Scientist: The target is a bacterial type II toxin-antitoxin system PemK/MazF family toxin: MSLFRFEQCQRRPVLIISNDDYNREFHDVVVCVLTSNQHKDSYSVALENDDLEIGVLPENSIVKAHKLFTIHQSKIIRKFSLVKDEYFEQVAAKIRNLIEQ

The starting nanobody, numbered sequentially, is: DVQLVESGGGLVQAGGSLRLSCAASGFSLSDENMYWGRQAPGKGREWVSGILVDGNATAYASSVKGRFTISRDNAKNTLYLQMNNLKPEDTALYYCVKISTTRSGLWERGGITPYWGQGTQVTVSS

The predicted pose of the binder on its target:
Amino acid sequence: MSLFRFEQCQRRPVLIISNDDYNREFHDVVVCVLTSNQHKDSYSVALENDDLEIGVLPENSIVKAHKLFTIHQSKIIRKFSLVKDEYFEQVAAKIRNLIEQ
Amino acid sequence: DVQLVESGGGLVQAGGSLRLSCAASGFSLSDENMYWGRQAPGKGREWVSGILVDGNATAYASSVKGRFTISRDNAKNTLYLQMNNLKPEDTALYYCVKISTTRSGLWERGGITPYWGQGTQVTVSS
Repeated sequence: MSLFRFEQCQRRPVLIISNDDYNREFHDVVVCVLTSNQHKDSYSVALENDDLEIGVLPENSIVKAHKLFTIHQSKIIRKFSLVKDEYFEQVAAKIRNLIEQ
Repeated sequence: DVQLVESGGGLVQAGGSLRLSCAASGFSLSDENMYWGRQAPGKGREWVSGILVDGNATAYASSVKGRFTISRDNAKNTLYLQMNNLKPEDTALYYCVKISTTRSGLWERGGITPYWGQGTQVTVSS
């Protein structure tokens, strides 16, 4: 999974959660919100530099697994980090919990 | 044609300082996020520091924050790492990294391709 910024009124990093097959087929990607605010809830997954396979974070962050949206791929400014598989599985588990009865 | 050449490594006593350089060619440093990484003997690669295009935002691993400073000189197309208060655990091969980003829908490994330099050795004796 890649962190990147997309260009809008304010540049904000997001975590792309849609897989490579989806991203090749469609014009959008599905993302989760990233925030530097350390207020945690039950759908928060802390993200630190040790969770990255490639790249560094400017500051420790939180992925909000319940704050999902799509963005058009033309809005992707830059992909600058890749999370480790084990970190991504934590985010995926929170998303599954969100939508499972 | 992208080339990254690190220099400035060497042997230094604990508490000492070194300044690493990374001369870049084939692209403009002002257009790319740039990073320093290191690899200690018998250990995996560790990301040390990054400098982002946007606003010169910088990031550091917790083990080096307050001691190391990343910077760049766009006129010389050169990335720097100033390392102060060096410790024996800082001993490693240090390399600069360009992370190439795809702007299109080329999606392999999350769309990220790192380019590494060959590295410069830093050895900190006690």

Colleague: All structures and outcomes here are computed, with no experimental confirmation.

Scientist: Take p.Glu32Asp/p.Gly110Arg. Glu32 in CDR1 grazes target Arg78, and the backbone of Gly110 in CDR3 hydrogen-bonds to target Ser2. Is predicted binding stronger or weaker?

Colleague: Stronger, making this the current lead. The pose shifts, Asp32 has no steady contact, and Arg110 forms salt bridges with target Glu53 and Asp85. That charge pairing plausibly helps, though neither substitution is tested alone.

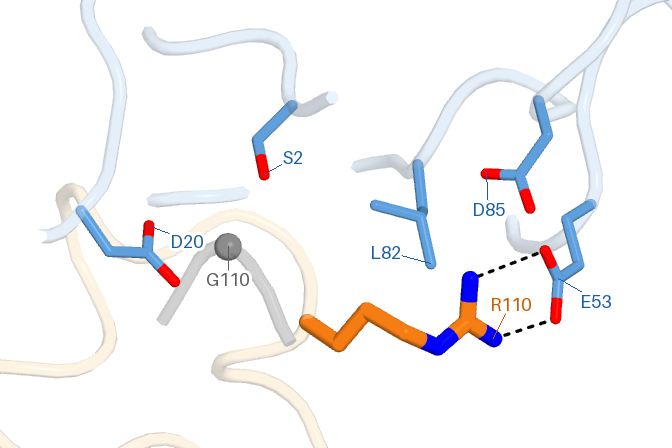
The p.Gly110Arg site with target Glu53 and Asp85, showing the old side chain gray, the new orange and target residues blue. Here and below, any dashes link polar atoms that lie close in one sampled model; the text follows the consensus of the predictions, so the two can differ.

Scientist: Next is p.Ile112Arg. This CDR3 isoleucine packs against target Ile54, Lys79 and Ser81. Does predicted binding drop?

Colleague: Yes, steeply, and no reliable pose emerges. A positive charge probably sits badly between a hydrophobic residue and a lysine.

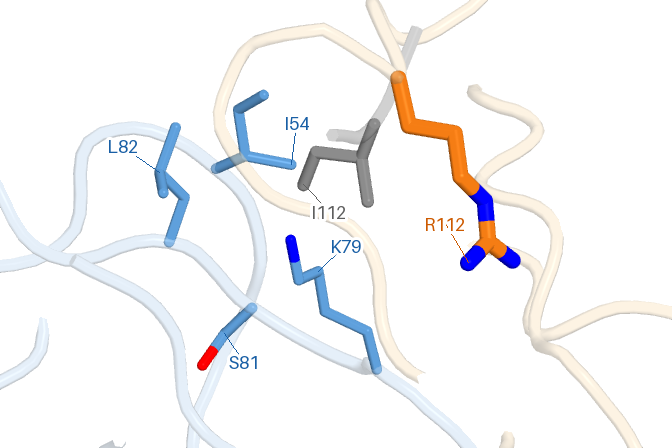
The p.Ile112Arg variant overlaid on the earlier pose, with target Ile54, Lys79 and Ser81.

Scientist: With p.Leu106Ile, in CDR3, the original leucine rests against target Arg78. Is this a stronger or weaker predicted binder than the current lead?

Colleague: A weaker one, with an uncertain pose. Both residues are hydrophobic, so shape may matter: isoleucine branches closer to the backbone.

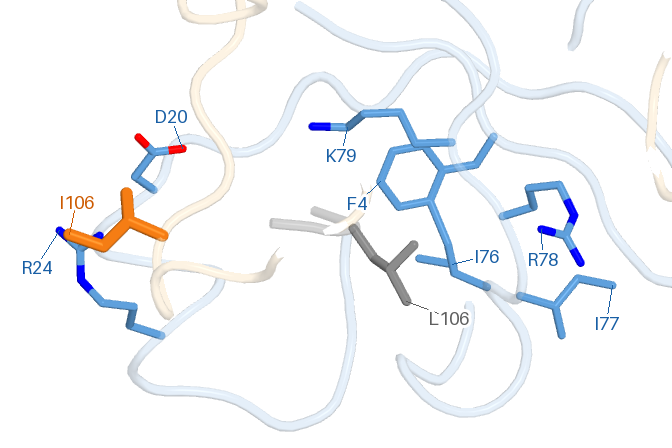
The p.Leu106Ile variant overlaid on the earlier pose, with target Ile76, Arg78 and Lys79.

Scientist: Ala59 in CDR2 lies against target Val56, Leu57 and Pro58. Is p.Ala59Val expected to hold on as well?

Colleague: No, less well, and its placement is unclear. The spot may be too snug for two extra methyl groups.

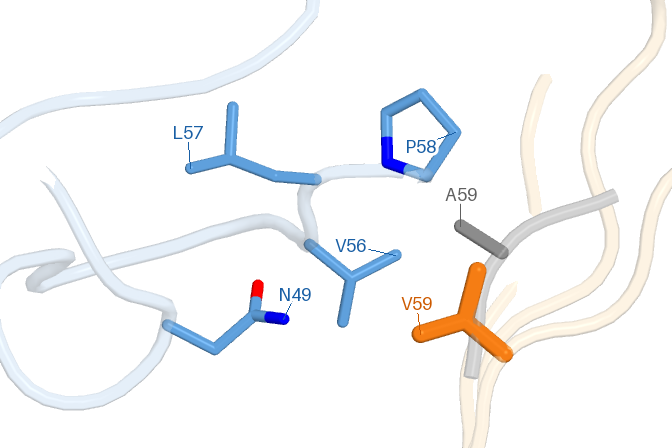
The p.Ala59Val site with target Val56, Leu57 and Pro58.

Scientist: Tyr35 in CDR1 covers target Gly55 and hydrogen-bonds to the target's Phe80 backbone. Would you keep p.Tyr35Asp?

Colleague: Drop it; predicted binding suffers badly, with no dependable pose. Aspartate likely brings a poorly compensated charge to a patch that prefers nonpolar cover.

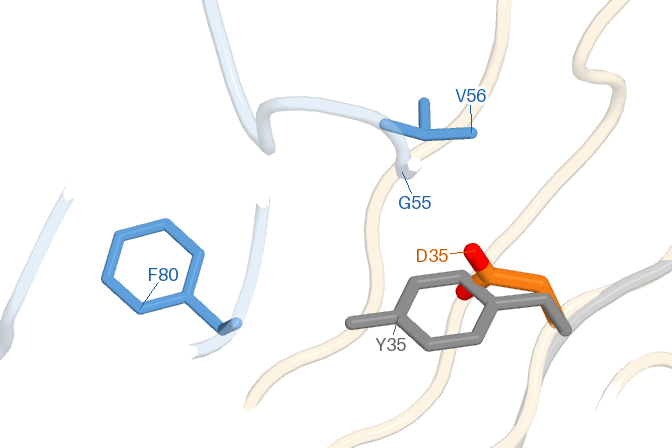
The p.Tyr35Asp variant overlaid on the earlier pose, with target Gly55, Val56 and Phe80.

Scientist: Now p.Ile112Gln, replacing the isoleucine that meets target Ile54, Lys79 and Ser81. Stronger or weaker in the prediction?

Colleague: Much weaker, and the pose is unresolved. Glutamine is neutral, so the trouble here seems to extend beyond charge to polarity.

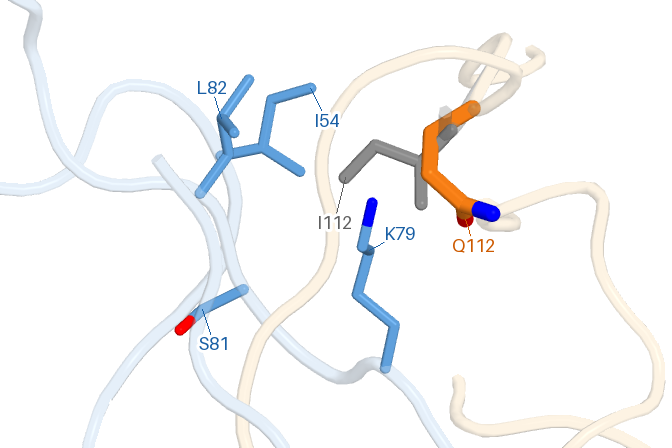
The p.Ile112Gln variant overlaid on the earlier pose, with target Ile54, Lys79 and Ser81.

Scientist: Consider p.Leu106Met/p.Arg109Val in CDR3. Leu106 touches target Arg78, while Arg109 has a backbone hydrogen bond with target Asp20 and leans on target Phe88. Does modelled binding fall?

Colleague: Yes, sharply, leaving no trustworthy pose. Valine may be too short to reach Phe88, but either substitution could be responsible.

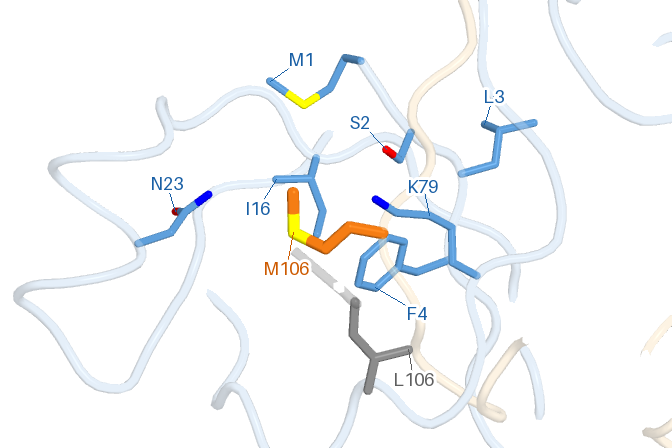
The p.Leu106Met site overlaid on the earlier pose, with target Ser2, Ile16, Asn23 and Lys79.

Scientist: In p.Tyr35Asn/p.Gly111Tyr, the original tyrosine contacts target Gly55 and Phe80, and the CDR3 glycine brushes target Lys79. A stronger predicted binder, or a weaker one?

Colleague: A far weaker one, without a convincing pose. Asparagine offers little nonpolar surface, and a ring at 111 might crowd the loop; their effects can't be separated.

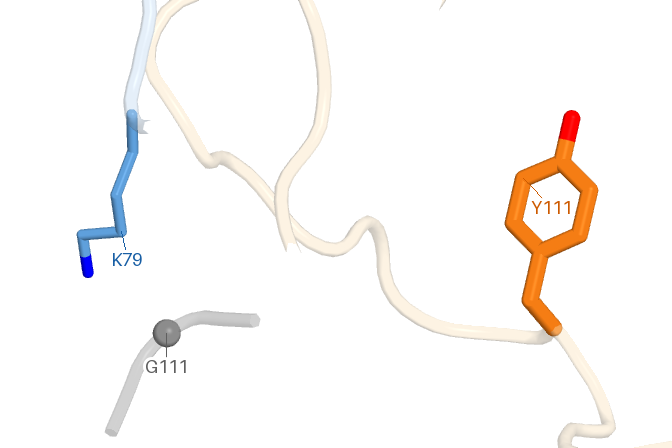
The p.Gly111Tyr site overlaid on the earlier pose, with target Lys79.

Scientist: Pro114 in CDR3 sits against target Ile54. Does p.Pro114Ile hold on as well in the prediction?

Colleague: No, far less well, and the pose is doubtful. Isoleucine is also nonpolar, so proline's shape or its restraint on the backbone probably matters.

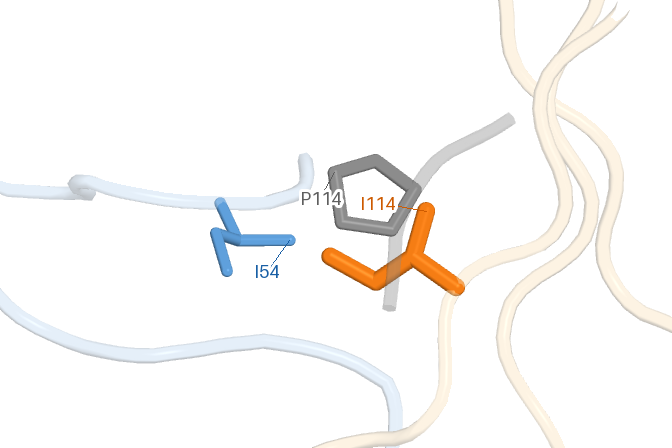
The p.Pro114Ile site with target Ile54.

Scientist: What about p.Tyr35Leu, replacing the ring on target Gly55 and its hydrogen bond to target Phe80? Keep or drop?

Colleague: Keep it; predicted binding improves, and it becomes the current lead. Leu35 still covers Gly55 without the hydrogen bond, suggesting nonpolar cover matters more. Elsewhere, binder Leu106 gains target Lys79, while binder Ile99 leaves target Ile54.

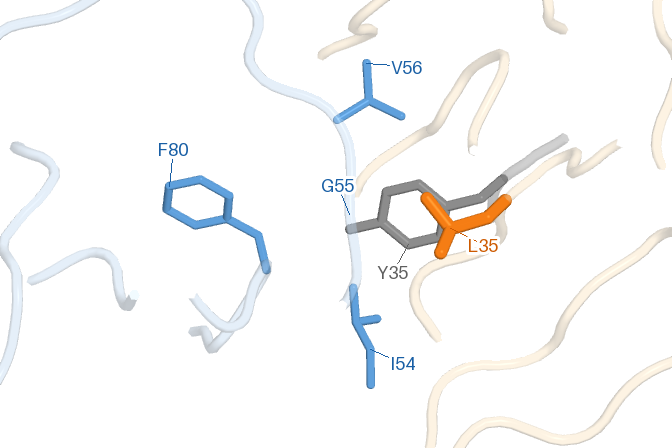
The p.Tyr35Leu site with target Gly55, Val56 and Phe80.

Scientist: Take p.Leu106Met alone. Leu106 now packs against target Ile76, Arg78 and Lys79, with a backbone hydrogen bond to target Ser2. Is computed binding stronger or weaker?

Colleague: Weaker. Met106 makes only a backbone hydrogen bond to target Lys79. The packing disappears, again suggesting that leucine's particular shape fits.

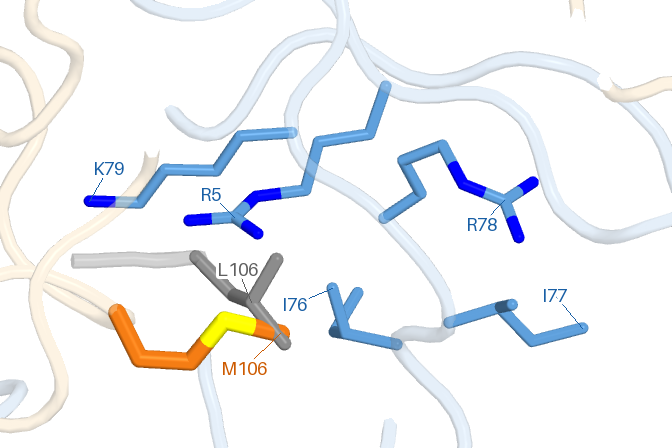
The p.Leu106Met site with target Ile76, Arg78 and Lys79.

Scientist: The binder's own Gly55, in CDR2, has no steady target contact. Does predicted binding drop with p.Gly55Phe?

Colleague: No, it climbs, so this is the current lead. Phe55 nestles against target Leu3, Pro58 and Phe80, probably burying hydrophobic surface that glycine cannot reach. Binder Leu52 also gains contact with target Pro58 as binder Ala59 loses it.

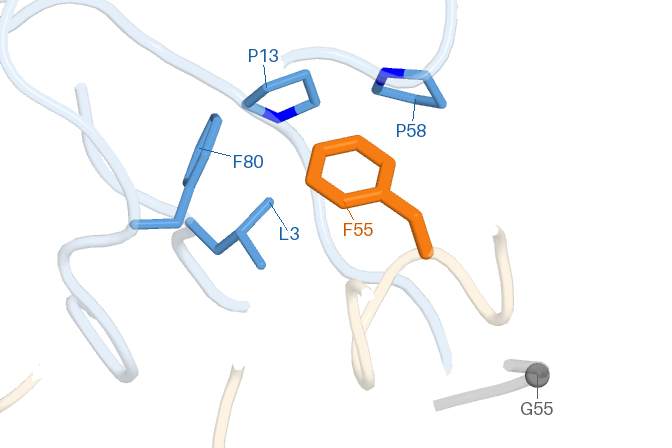
The p.Gly55Phe site with target Leu3, Pro13, Pro58 and Phe80, the earlier binder overlaid on the variant's pose.

Scientist: Ile112 now touches target Ile54, Lys79, Ser81 and Leu82. Is p.Ile112Leu a stronger or weaker predicted binder?

Colleague: Neither; it is about equivalent, and the current lead keeps isoleucine. Leucine meets the same residues, so hydrophobic bulk seems to matter more here than branching.

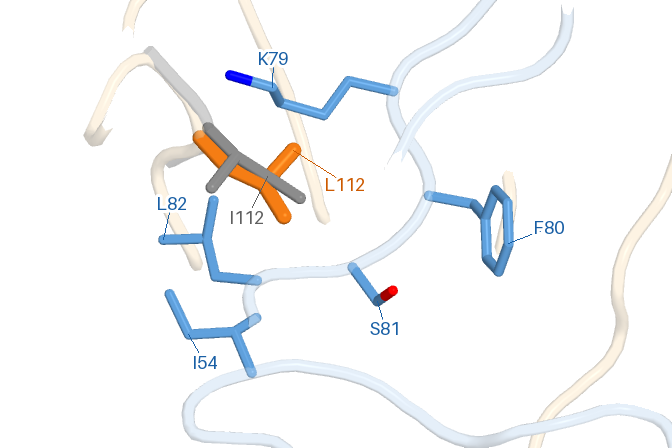
The p.Ile112Leu site with target Ile54, Lys79, Ser81 and Leu82.

Scientist: Next, p.Leu29Ile/p.Leu35Tyr in CDR1. Leu29 has no lasting target contact, and Leu35 lies on target Gly55 and Val56. Is the variant expected to hold on as well?

Colleague: Yes, and even better, making it the current lead. Ile29 makes no steady contact, while Tyr35 keeps the packing and regains the hydrogen bond to the target's Phe80 backbone. Binder Asp32 gains a salt bridge to target Arg78, and binder Phe55 reaches target Pro13. Leucine beat tyrosine earlier, so the surroundings may matter, or Ile29 may help indirectly.

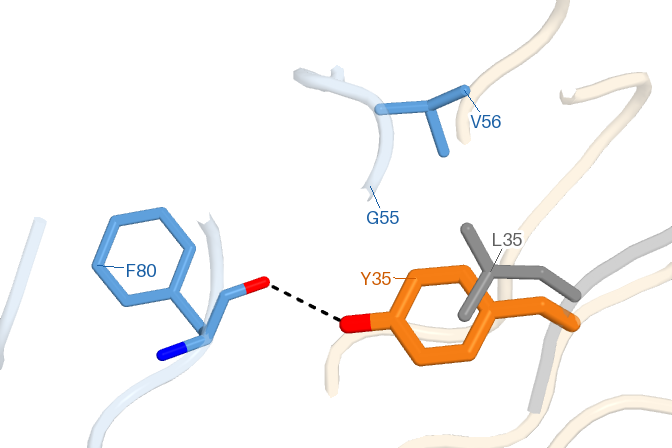
The p.Leu35Tyr site with target Gly55, Val56 and Phe80.

Scientist: For p.Tyr35Arg/p.Leu106Pro, Tyr35 contacts target Gly55, Val56 and Phe80, and Leu106 meets target Arg78. Would you keep it?

Colleague: Drop it; modelled binding suffers greatly, and no clear pose remains. Charge at 35 or a proline distorting CDR3 could each explain that.

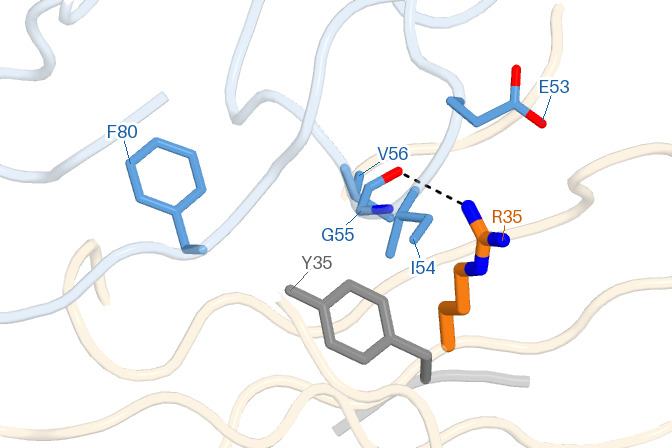
The p.Tyr35Arg site with target Gly55, Val56 and Phe80.

Scientist: Then p.Asp54Gln/p.Leu106Glu. Asp54 in CDR2 touches target Leu3 and forms salt bridges with target Arg11 and Arg78; Leu106 also rests on Arg78. Stronger or weaker, as predicted?

Colleague: Weaker. Gln54 keeps only Leu3, and Glu106 makes just a backbone hydrogen bond to target Lys79. Binder Glu108 also approaches the like-charged target Asp20, and binder Arg109 loses its salt bridge to target Asp85. Poorer charge pairing and lost packing may both contribute.

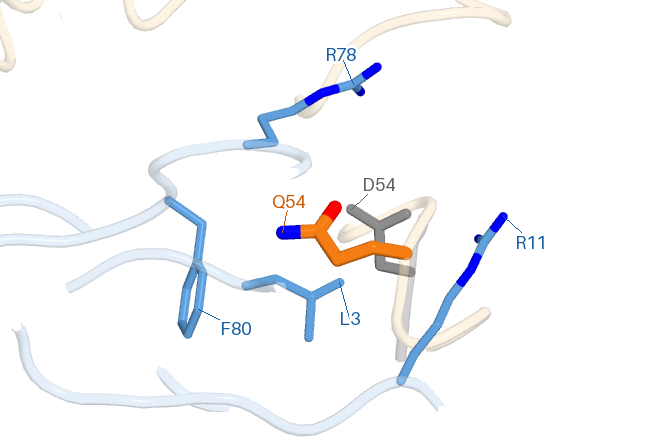
The p.Asp54Gln site with target Leu3, Arg11 and Arg78.

Scientist: Leu52 in CDR2 packs against target Pro58. Does predicted binding drop with p.Leu52Phe?

Colleague: No, it holds about steady, and leucine stays. Phe52 touches target Val56 as well as Pro58, but the extra contact brings no evident gain.

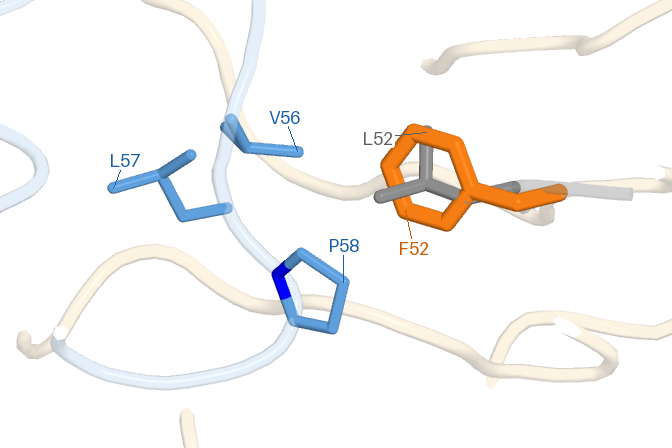
The p.Leu52Phe site with target Val56, Leu57 and Pro58.

Scientist: Which design comes out best overall?

Colleague: The one carrying p.Leu29Ile/p.Glu32Asp/p.Gly55Phe/p.Gly110Arg, with Tyr35 restored. It is predicted to bind far better than the starting design, with a confidently modelled interface.

Its sequence is: DVQLVESGGGLVQAGGSLRLSCAASGFSISDDNMYWGRQAPGKGREWVSGILVDFNATAYASSVKGRFTISRDNAKNTLYLQMNNLKPEDTALYYCVKISTTRSGLWERRGITPYWGQGTQVTVSS

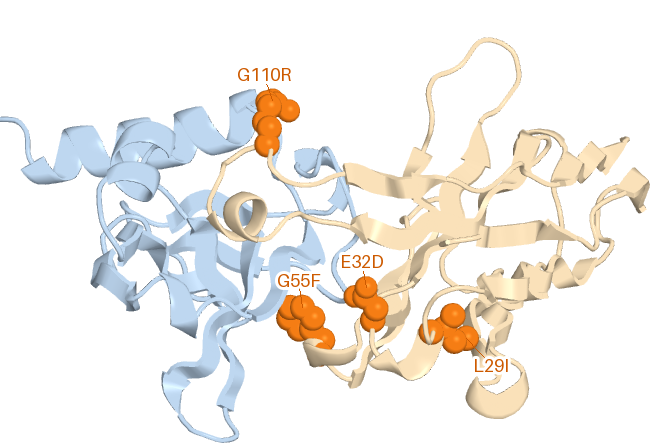
The final complex, with the target pale blue, the binder pale orange and side chains differing from the start as orange spheres.

Scientist: What does this target want from a binder?

Colleague: The predictions favor nonpolar cover for the target's loop from Ile54 to Pro58. On the binder, that means isoleucine or leucine at 112, proline at 114, tyrosine or leucine at 35 depending on context, and a small alanine at 59. Phenylalanine at 55 extends the cover to target Leu3, Pro13 and Phe80, and leucine at 106 suits target Arg78.

They also favor complementary charges, though the evidence comes from paired substitutions: binder Asp32 and Asp54 facing target Arg78, with Asp54 also reaching target Arg11, and binder Arg109 and Arg110 facing target Asp85, with Arg110 also reaching target Glu53.

They argue against charged or small polar residues at binder position 35, polar ones at 112, extra bulk at 59, and replacing Leu106 or Pro114, even with the other hydrophobic residues tried.